User: A tryptophan stands out in the mostly helical site on this bacterial NifU C-terminal domain-containing protein, a protein of the NIF iron-sulfur cluster assembly system. How does an antibody Fv meet it?

The target sequence: MTQAWDDLPPTREAVESWLDQIRPALVADGGNVELNVVDRDGTVRIALEGACTDCPTRLATLRPGIEEPLREALAGIPAVIAVDS

The starting Fv: VH: EVQLQESGPSLVKPSQTLSLTCSVTGDSITKDFWSWIRKFPGNKLEYMGYIFSAASTNYHPSLKSRISITRDTSKNQYYLQLNSVTTEDTATYYCARFAFNYWGQGTSVTVSS VL: DIVLTQSPATLSVTPGDSVSLSCRASQSVGVNLHWYQQKSHESPRLLIKYESQLHSGIPSRFSGSGSGTDFTLSINSVETEDFGMYFCQQNNPGLGTFGGGTKLEIK

In silico complex, binder last:
Amino acid sequence: MTQAWDDLPPTREAVESWLDQIRPALVADGGNVELNVVDRDGTVRIALEGACTDCPTRLATLRPGIEEPLREALAGIPAVIAVDS
Amino acid sequence: EVQLQESGPSLVKPSQTLSLTCSVTGDSITKDFWSWIRKFPGNKLEYMGYIFSAASTNYHPSLKSRISITRDTSKNQYYLQLNSVTTEDTATYYCARFAFNYWGQGTSVTVSS
Amino acid sequence: DIVLTQSPATLSVTPGDSVSLSCRASQSVGVNLHWYQQKSHESPRLLIKYESQLHSGIPSRFSGSGSGTDFTLSINSVETEDFGMYFCQQNNPGLGTFGGGTKLEIK
């Protein structure tokens, strides 16, 4: 019954805009994030840089810590994948 | 379901430090970014800052010299400290999850002699 | 800082009216514009995210439109529970800022 535009993949602009919100905090902790691509199905591929001295686990924590809030904010993202730079 | 609740003093004297606690239930605070927002008399909202970890924070430029947001993952709580308050810091203070889809009820803080 | 200017400051309407609330940004924010409702003695509630995306659980009488610098929140057939404050918010780039709000009140 329900069909909504929020099932569509997000634009690259929307994802990049969201990432810009957290970049200041990542940079303050010696890291960063780069958007690689938003796939046709909405999968977001990111490259994580640097290390977070206070992160409990670096990539394993930071990727899920980005995925959950990103998917909460933007519809149409089936997964967030960390890629090598 | 995620719930947030602010706690702390309702009255603070000028020049002192305002300290507030946000208690989070329903999810671990390690899985997201967590925010402090305040609403001044006259309905003006200000995004004060957010935290992900001890070194992963971002603060409003006008507050950067006197604000600190910290967390305690063992208690699933995060904190606001605002130093050197004046009457202009009188506001209702809210904690909220980063997407602003979950907010605390707010706590009213008056800065007065 | 990006300044968000909301107009009108107060909008007096009768239930059943359709209304539009304006938010203008001092520079382009792309689609990074969000709308919140705050009723008396309540916390803000997210209505619209990313210009036009209706948040889960928000009635379909709410809609958002616009882009760049000019944005509109529309309420089709205002209901009594809709009275309160409405804020726009942007967060591109940086921490983000809120508009000054529009008060929707019963005529």
């Amino acid at each position: 019954m329900t069909q909504a535009w929020d099932d569509l993949p997000p634009t690259r602009e929307a994802v990049e805009s969201w990432l810009d919100q957290i970049r200041p905090a990542l940079v303050a902790d010696g890291g960063n994030v780069e958007l690689n691509v938003v796939d046709r199905d909405g999968t977001v591929r990111i490259a994580l840089e640097g290390a977070c001295t206070d992160c409990p686990t670096r990539l394993a924590t930071l990727r899920p810590g980005i995925e959950e809030p990103l998917r909460e904010a933007l519809a149409g993202i089936p997964a967030v994948i960390a890629v090598d730079s | 379901e995620v719930q947030l609740q602010e706690s702390g003093p309702s009255l603070v004297k000028p020049s002192q430090t305002l300290s507030l606690t946000c208690s989070v239930t329903g999810d671990s605070i390690t899985k997201d970014f967590w925010s402090w927002i305040r609403k001044f008399p006259g309905n003006k909202l200000e995004y004060m800052g957010y935290i992900f970890s001890a070194a992963s924070t971002n603060y409003h430029p006008s507050l950067k010299s006197r604000i600190s947001i910290t967390r305690d993952t063992s208690k699933n709580q995060y904190y606001l400290q605002l130093n050197s308050v004046t009457t202009e810091d009188t506001a209702t203070y809210y904690c909220a999850r980063f997407a602003f889809n979950y907010w605390g009820q707010g706590t009213s803080v008056t800065v007065s002699s | 800082d990006i300044v968000l200017t909301q107009s009108p400051a107060t909008l007096s309407v009768t239930p059943g009216d359709s209304v539009s609330l304006s938010c203008r940004a001092s520079q382009s924010v792309g689609v990074n514009l969000h709308w919140y409702q705050q009723k008396s003695h309540e916390s803000p509630r997210l209505l619209i995210k990313y210009e036009s995306q209706l948040h889960s659980g928000i009635p379909s009488r709410f809609s958002g439109s616009g882009s760049g610098t000019d944005f509109t929140l529309s309420i089709n057939s205002v209901e009594t529970e809709d009275f309160g404050m409405y804020f726009c918010q942007q967060n591109n780039p940086g921490l983000g800022t809120f508009g000054g709000g529009t008060k929707l009140e019963i005529k």

Expert: All structures and outcomes here are computed, and none has been checked by experiment. Numbering runs sequentially along each chain; antibody residues are marked VH or VL, and the rest are the target's.

The tryptophan, W18, lies against VH F98, as do Q21 and I22. VH CDR-H2 reaches A25 and D29, VH R97 pairs with E72, and the VL loops meet S17, Q21 and L74.

User: What does VH F98M with VL V31A do?

Expert: Predicted affinity is far lower. No reliable binding arrangement emerges, so the new contacts are unknown. VH F98, in CDR-H3, covers W18, Q21 and I22, whereas VL V31 only grazes E13. Trading a flat ring for a flexible chain is the likelier cause, though the mutations are not separated.

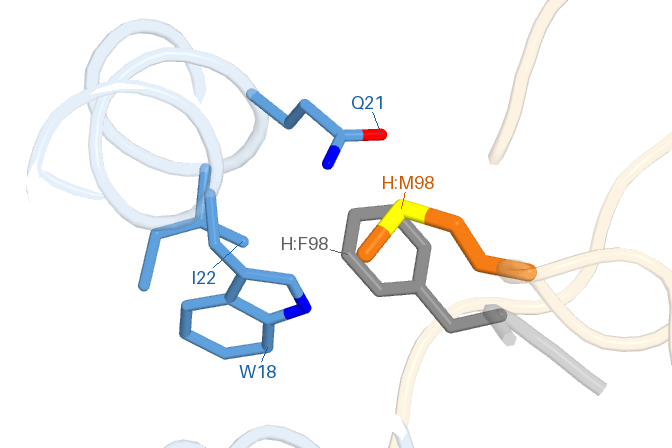
VH F98M beside W18, Q21 and I22, with old side chains gray, new ones orange and target residues blue. The close-ups each come from a single predicted structure, whose polar contacts are dashed; the text counts only contacts that most of the models share.

User: And VH Y50H with VL V31I?

Expert: This pair is predicted to be very harmful, leaving the placement uncertain. VH Y50, in CDR-H2, hydrogen-bonds to the Q21 backbone and rests on A25. The shorter histidine may not reach, though the added bulk at VL 31 could also matter.

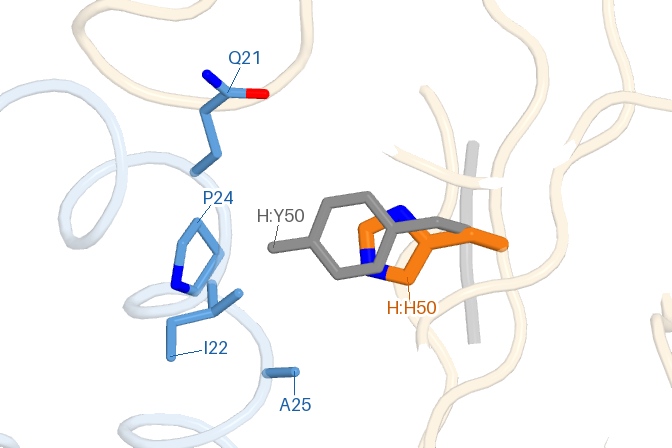
VH Y50H near Q21, I22, P24 and A25.

User: What about VH D32N/Y50T with VL N92V?

Expert: Again predicted affinity falls steeply, with no dependable model of the complex. The original residues supply a contact with P69 and hydrogen bonds to Q21 and S17, respectively. Threonine is probably too short to stand in for tyrosine, and valine's side chain cannot hydrogen-bond.

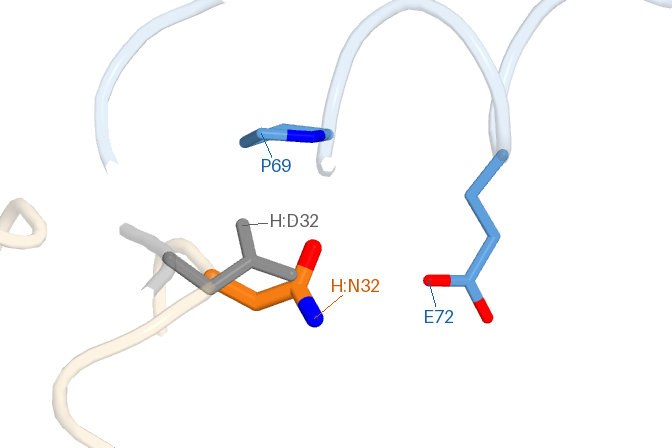
VH D32N beside P69 and E72.

User: How does VH S56L with VL N32S fare?

Expert: Predicted affinity is much higher, making this the best design so far. VH S56, in CDR-H2, touches A25 and hydrogen-bonds to D29; leucine gives up that bond but lies against A25, L26 and D29, plausibly burying more nonpolar surface. In CDR-L1, serine sits more lightly on S17 than asparagine does. VL V31 settles onto E13, while peripheral contacts with W5 and P24 fade. Either mutation could contribute.

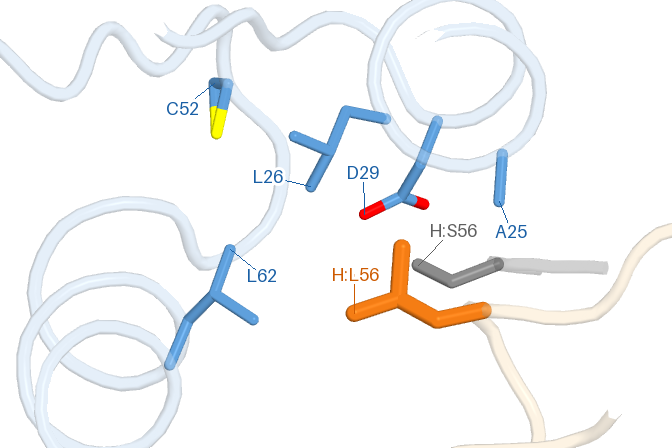
VH S56L among A25, L26, D29, C52 and L62.

User: Carrying both forward, what does VH A54I/A99I do?

Expert: It is predicted to do substantial harm. VH I54 reaches T61 and L62, where alanine has no lasting contact. But VH A99 sits against A73, and isoleucine there merely brushes Q21. VH F98 also loses I22, and VH D32 nears the like-charged E72, suggesting that the added bulk shifts the interface.

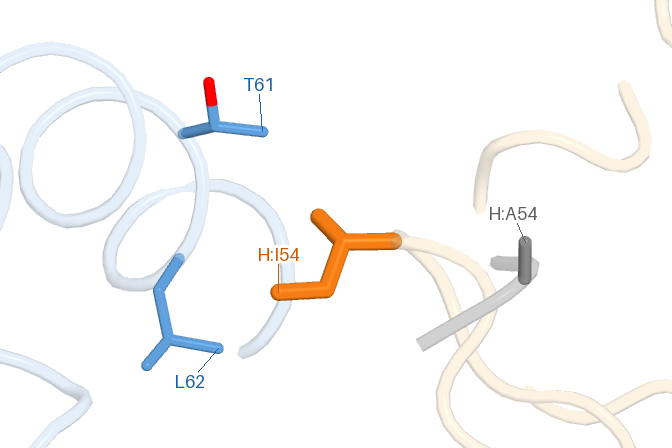
VH A54I near T61 and L62, with the old binder overlaid on the new pose.

User: What happens with VH F98V and VL K49V?

Expert: Predicted affinity drops sharply, and the Fv finds no clear position. Valine offers much less surface to W18, Q21 and I22. It also cannot make the hydrogen bond that the framework residue VL K49 donates to the A73 backbone.

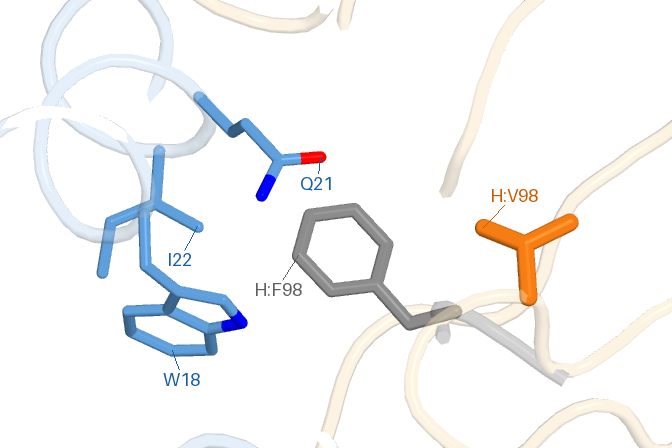
VH F98V by W18, Q21 and I22, with the mutant overlaid on the earlier pose.

User: And VH D32W/S53F with VL S32R?

Expert: The trio is predicted to be very harmful, and its contacts cannot be trusted. VH D32 already meets P69, VL S32 skims S17, and VH S53 has no regular partner. Three much larger side chains may simply not fit.

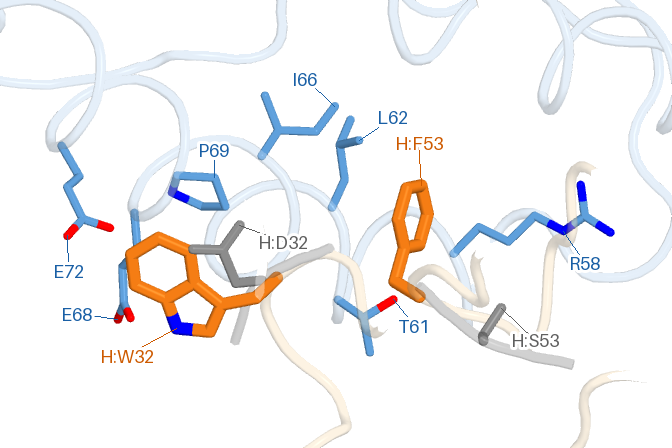
VH D32W/S53F near T61, L62, E68, P69 and E72.

User: What about VH K31R/F33N, in CDR-H1?

Expert: Predicted affinity is much lower. Where lysine makes only glancing contacts, arginine touches P64 and forms a salt bridge with E68. However, VH F33 rests on I22, and asparagine only skirts W18, I22 and G65. Losing that nonpolar cover probably outweighs the new charge pair.

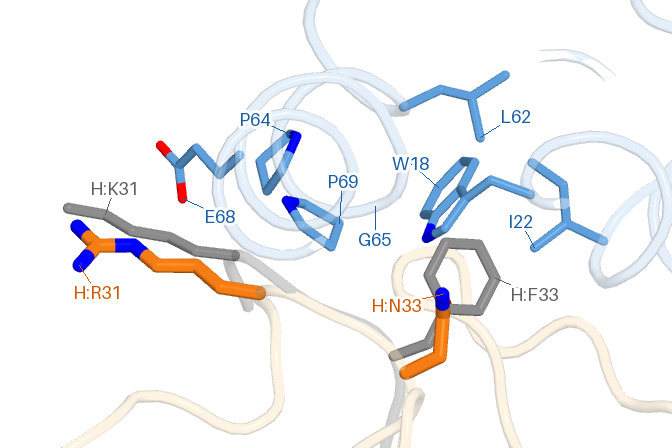
VH K31R/F33N among W18, I22, P64, G65 and E68.

User: How about VH A55G with VL N92S?

Expert: A large fall in affinity is predicted. Glycine loses alanine's faint contacts with D29 and R58, and serine draws back from D20, which VL N92 now lies against. VH D32 again approaches E72. These small losses hardly explain the drop, though glycine might loosen CDR-H2.

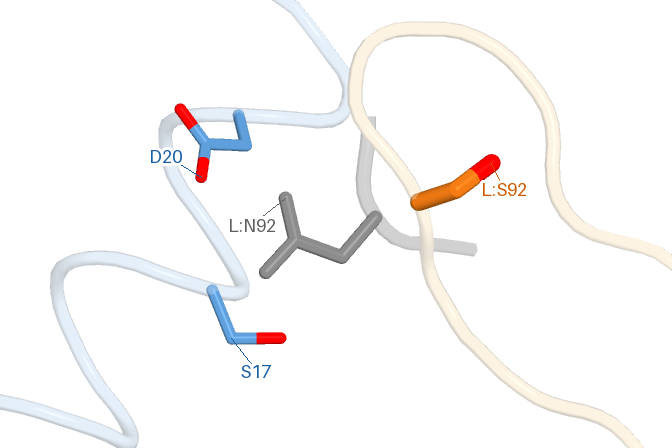
VL N92S beside S17 and D20.

User: And VL N92T/P93N, in CDR-L3?

Expert: This mutant is predicted to be harmless, but offers no gain and is not kept. Threonine touches D20 less than asparagine does, and VL 93 loses its slight contact there. These side chains seem to contribute little.

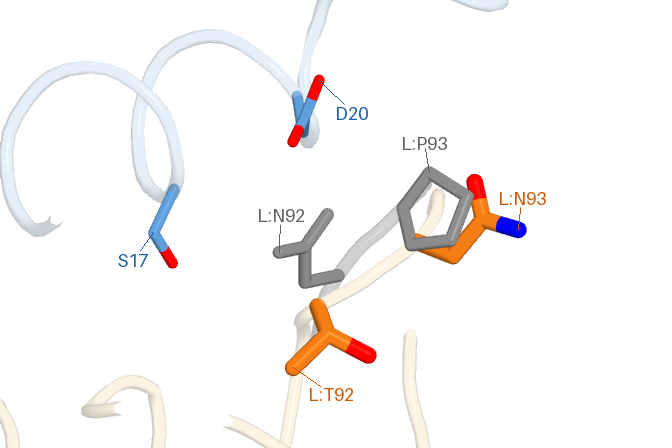
VL N92T/P93N near S17 and D20.

User: What does VH K31R/T57L with VL N91Q do?

Expert: The combination is predicted to be helpful and becomes the best design so far. VH R31 turns a loose contact into a salt bridge with E68. The longer VL Q91 stays against Q21 but moves its hydrogen bond from Q21 to S17. VH L57 only grazes A25, as threonine does. VH F33 gains G65, VH F52 gains P64 and VL P93 closes on D20, so the benefit may be spread out.

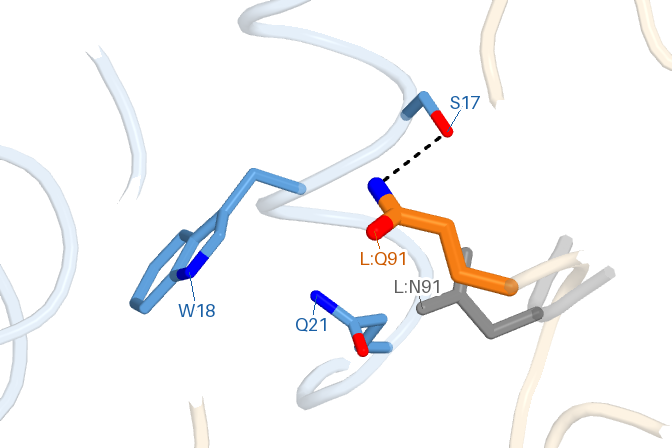
VL N91Q beside S17, W18 and Q21.

User: With those three kept, what about VH R97L/F98L?

Expert: Predicted affinity is far lower, with no credible complex. Leucine cannot replace the salt bridge from VH R97 to E72. At VH 98 it keeps the hydrophobicity but lacks the ring's broad face for W18, Q21 and I22. Either loss might suffice.

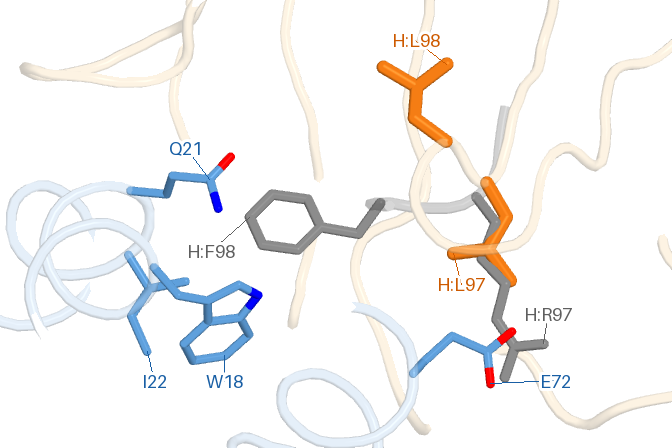
VH R97L/F98L by W18, Q21, I22 and E72, with the mutant overlaid on the earlier pose.

User: And VH R31K/A55G?

Expert: Together they are predicted to be very harmful. Lysine keeps the E68 salt bridge, but glycine loses light contacts with A25 and D29. VH L56 leaves A25, the packing on P64 and G65 is lost, and VH D32 nears E72. Both mutants containing VH A55G do badly, hinting that alanine steadies the loop.

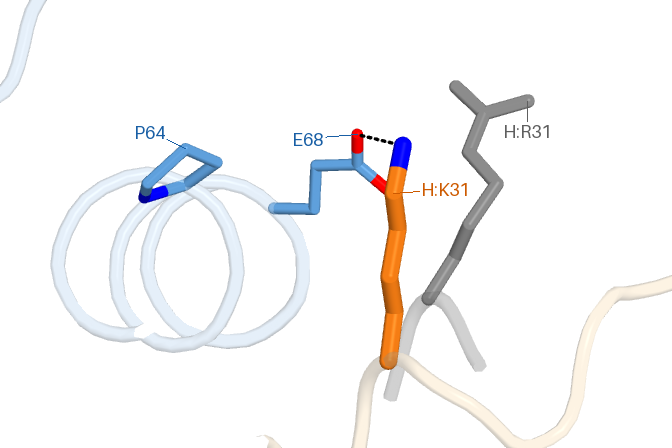
VH R31K near P64 and E68.

User: How does VH L56D/F98Y with VL S32R fare?

Expert: Predicted affinity plunges, and no arrangement is convincing. Aspartate replaces leucine's packing on A25 and L26 with a negative charge near D29. Tyrosine adds a hydroxyl by W18 and I22, and arginine is far bulkier than VL S32, which now hydrogen-bonds to S17. Any of these could be responsible.

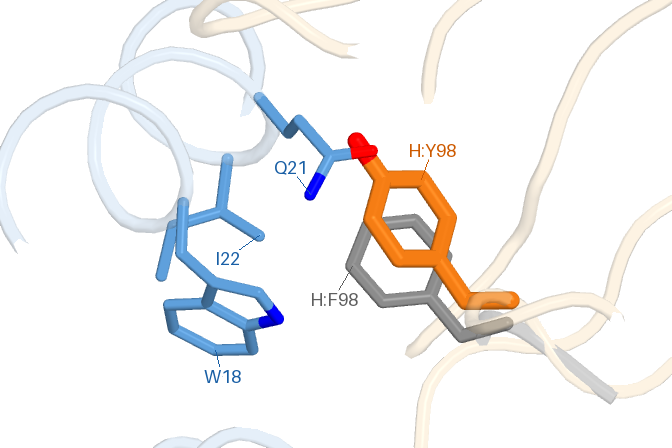
VH F98Y by W18, Q21 and I22, with the mutant overlaid on the earlier pose.

User: What about VH R31K with VL Q91N?

Expert: These reversions are predicted to be harmless, and the best design so far stands. Lysine loses the E68 salt bridge, while asparagine moves its hydrogen bond from S17 back to Q21. Neither VH R31 nor VL Q91 therefore looks essential. VH L57 remains and may contribute to the earlier gain, though its contacts do not show how.

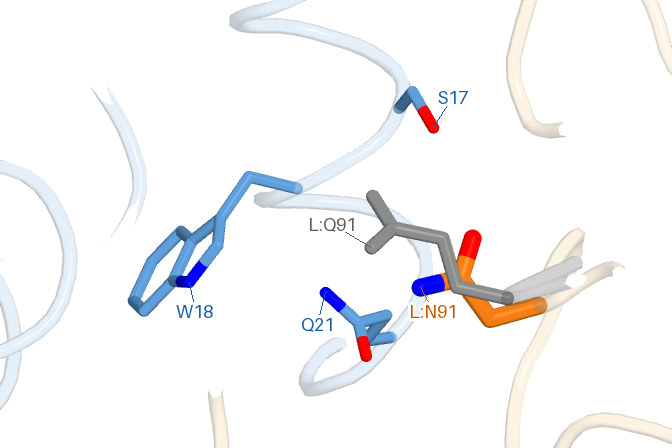
VL Q91N beside S17, W18 and Q21.

User: And VH R31K with VL S32N?

Expert: Here predicted affinity is much lower. Lysine touches E68 without a salt bridge, and VL N32 presses on S17 without serine's hydrogen bond. VL Q91 switches its bond from S17 to Q21, and the packing on P64 and G65 is lost. Since VH R31K is tolerated alongside VL Q91N, the larger residue at VL 32 is the likelier cause.

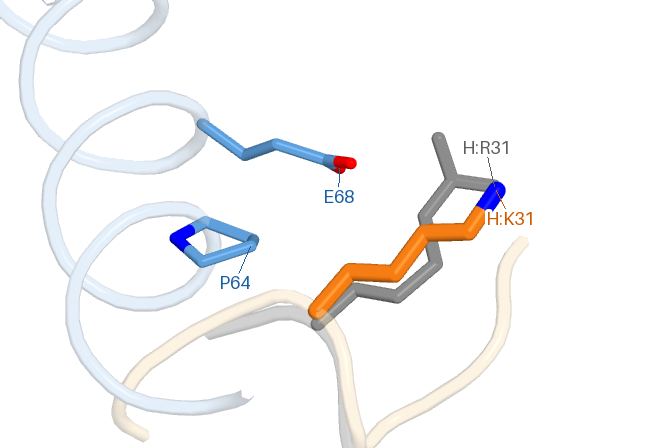
VH R31K next to P64 and E68.

User: Which design is best overall, and what does this target want?

Expert: The best carries VH K31R/S56L/T57L and VL N32S/N91Q, with a confidently modelled interface and far higher predicted affinity than the start.

Its sequence: VH: EVQLQESGPSLVKPSQTLSLTCSVTGDSITRDFWSWIRKFPGNKLEYMGYIFSAALLNYHPSLKSRISITRDTSKNQYYLQLNSVTTEDTATYYCARFAFNYWGQGTSVTVSS VL: DIVLTQSPATLSVTPGDSVSLSCRASQSVGVSLHWYQQKSHESPRLLIKYESQLHSGIPSRFSGSGSGTDFTLSINSVETEDFGMYFCQQQNPGLGTFGGGTKLEIK

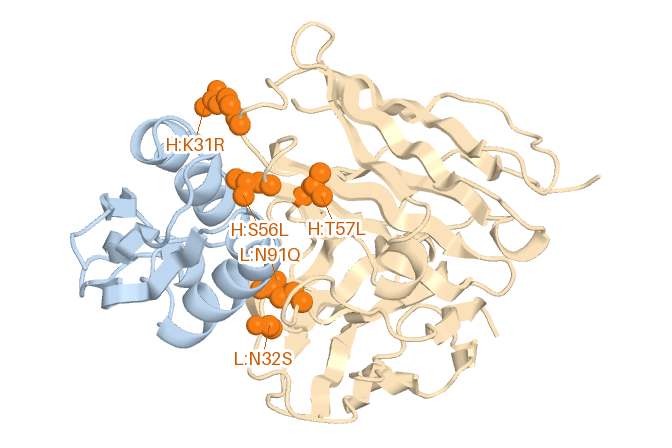
The whole final complex, with the target pale blue, the binder pale orange and the changed side chains as orange spheres.

The predictions favor an aromatic core: VH F98 over W18, Q21 and I22, VH F33 on I22, and VH Y50 reaching A25 and the Q21 backbone. Beside it, they favor leucine at VH 56 against A25 and L26, and a small serine at VL 32 bonding to S17. Positive side chains suit the other helix, with VH R97 at E72 and VL K49 at the A73 backbone. VH 31 accepts arginine or lysine and VL 91 either amide, at least when changed together, while VL 92 and 93 allow some variation.

They disfavor replacing the core aromatics, glycine at VH 55, acid at VH 56, and extra bulk at VL 32 or VH 99. Because every mutant changes several residues, each preference remains an inference.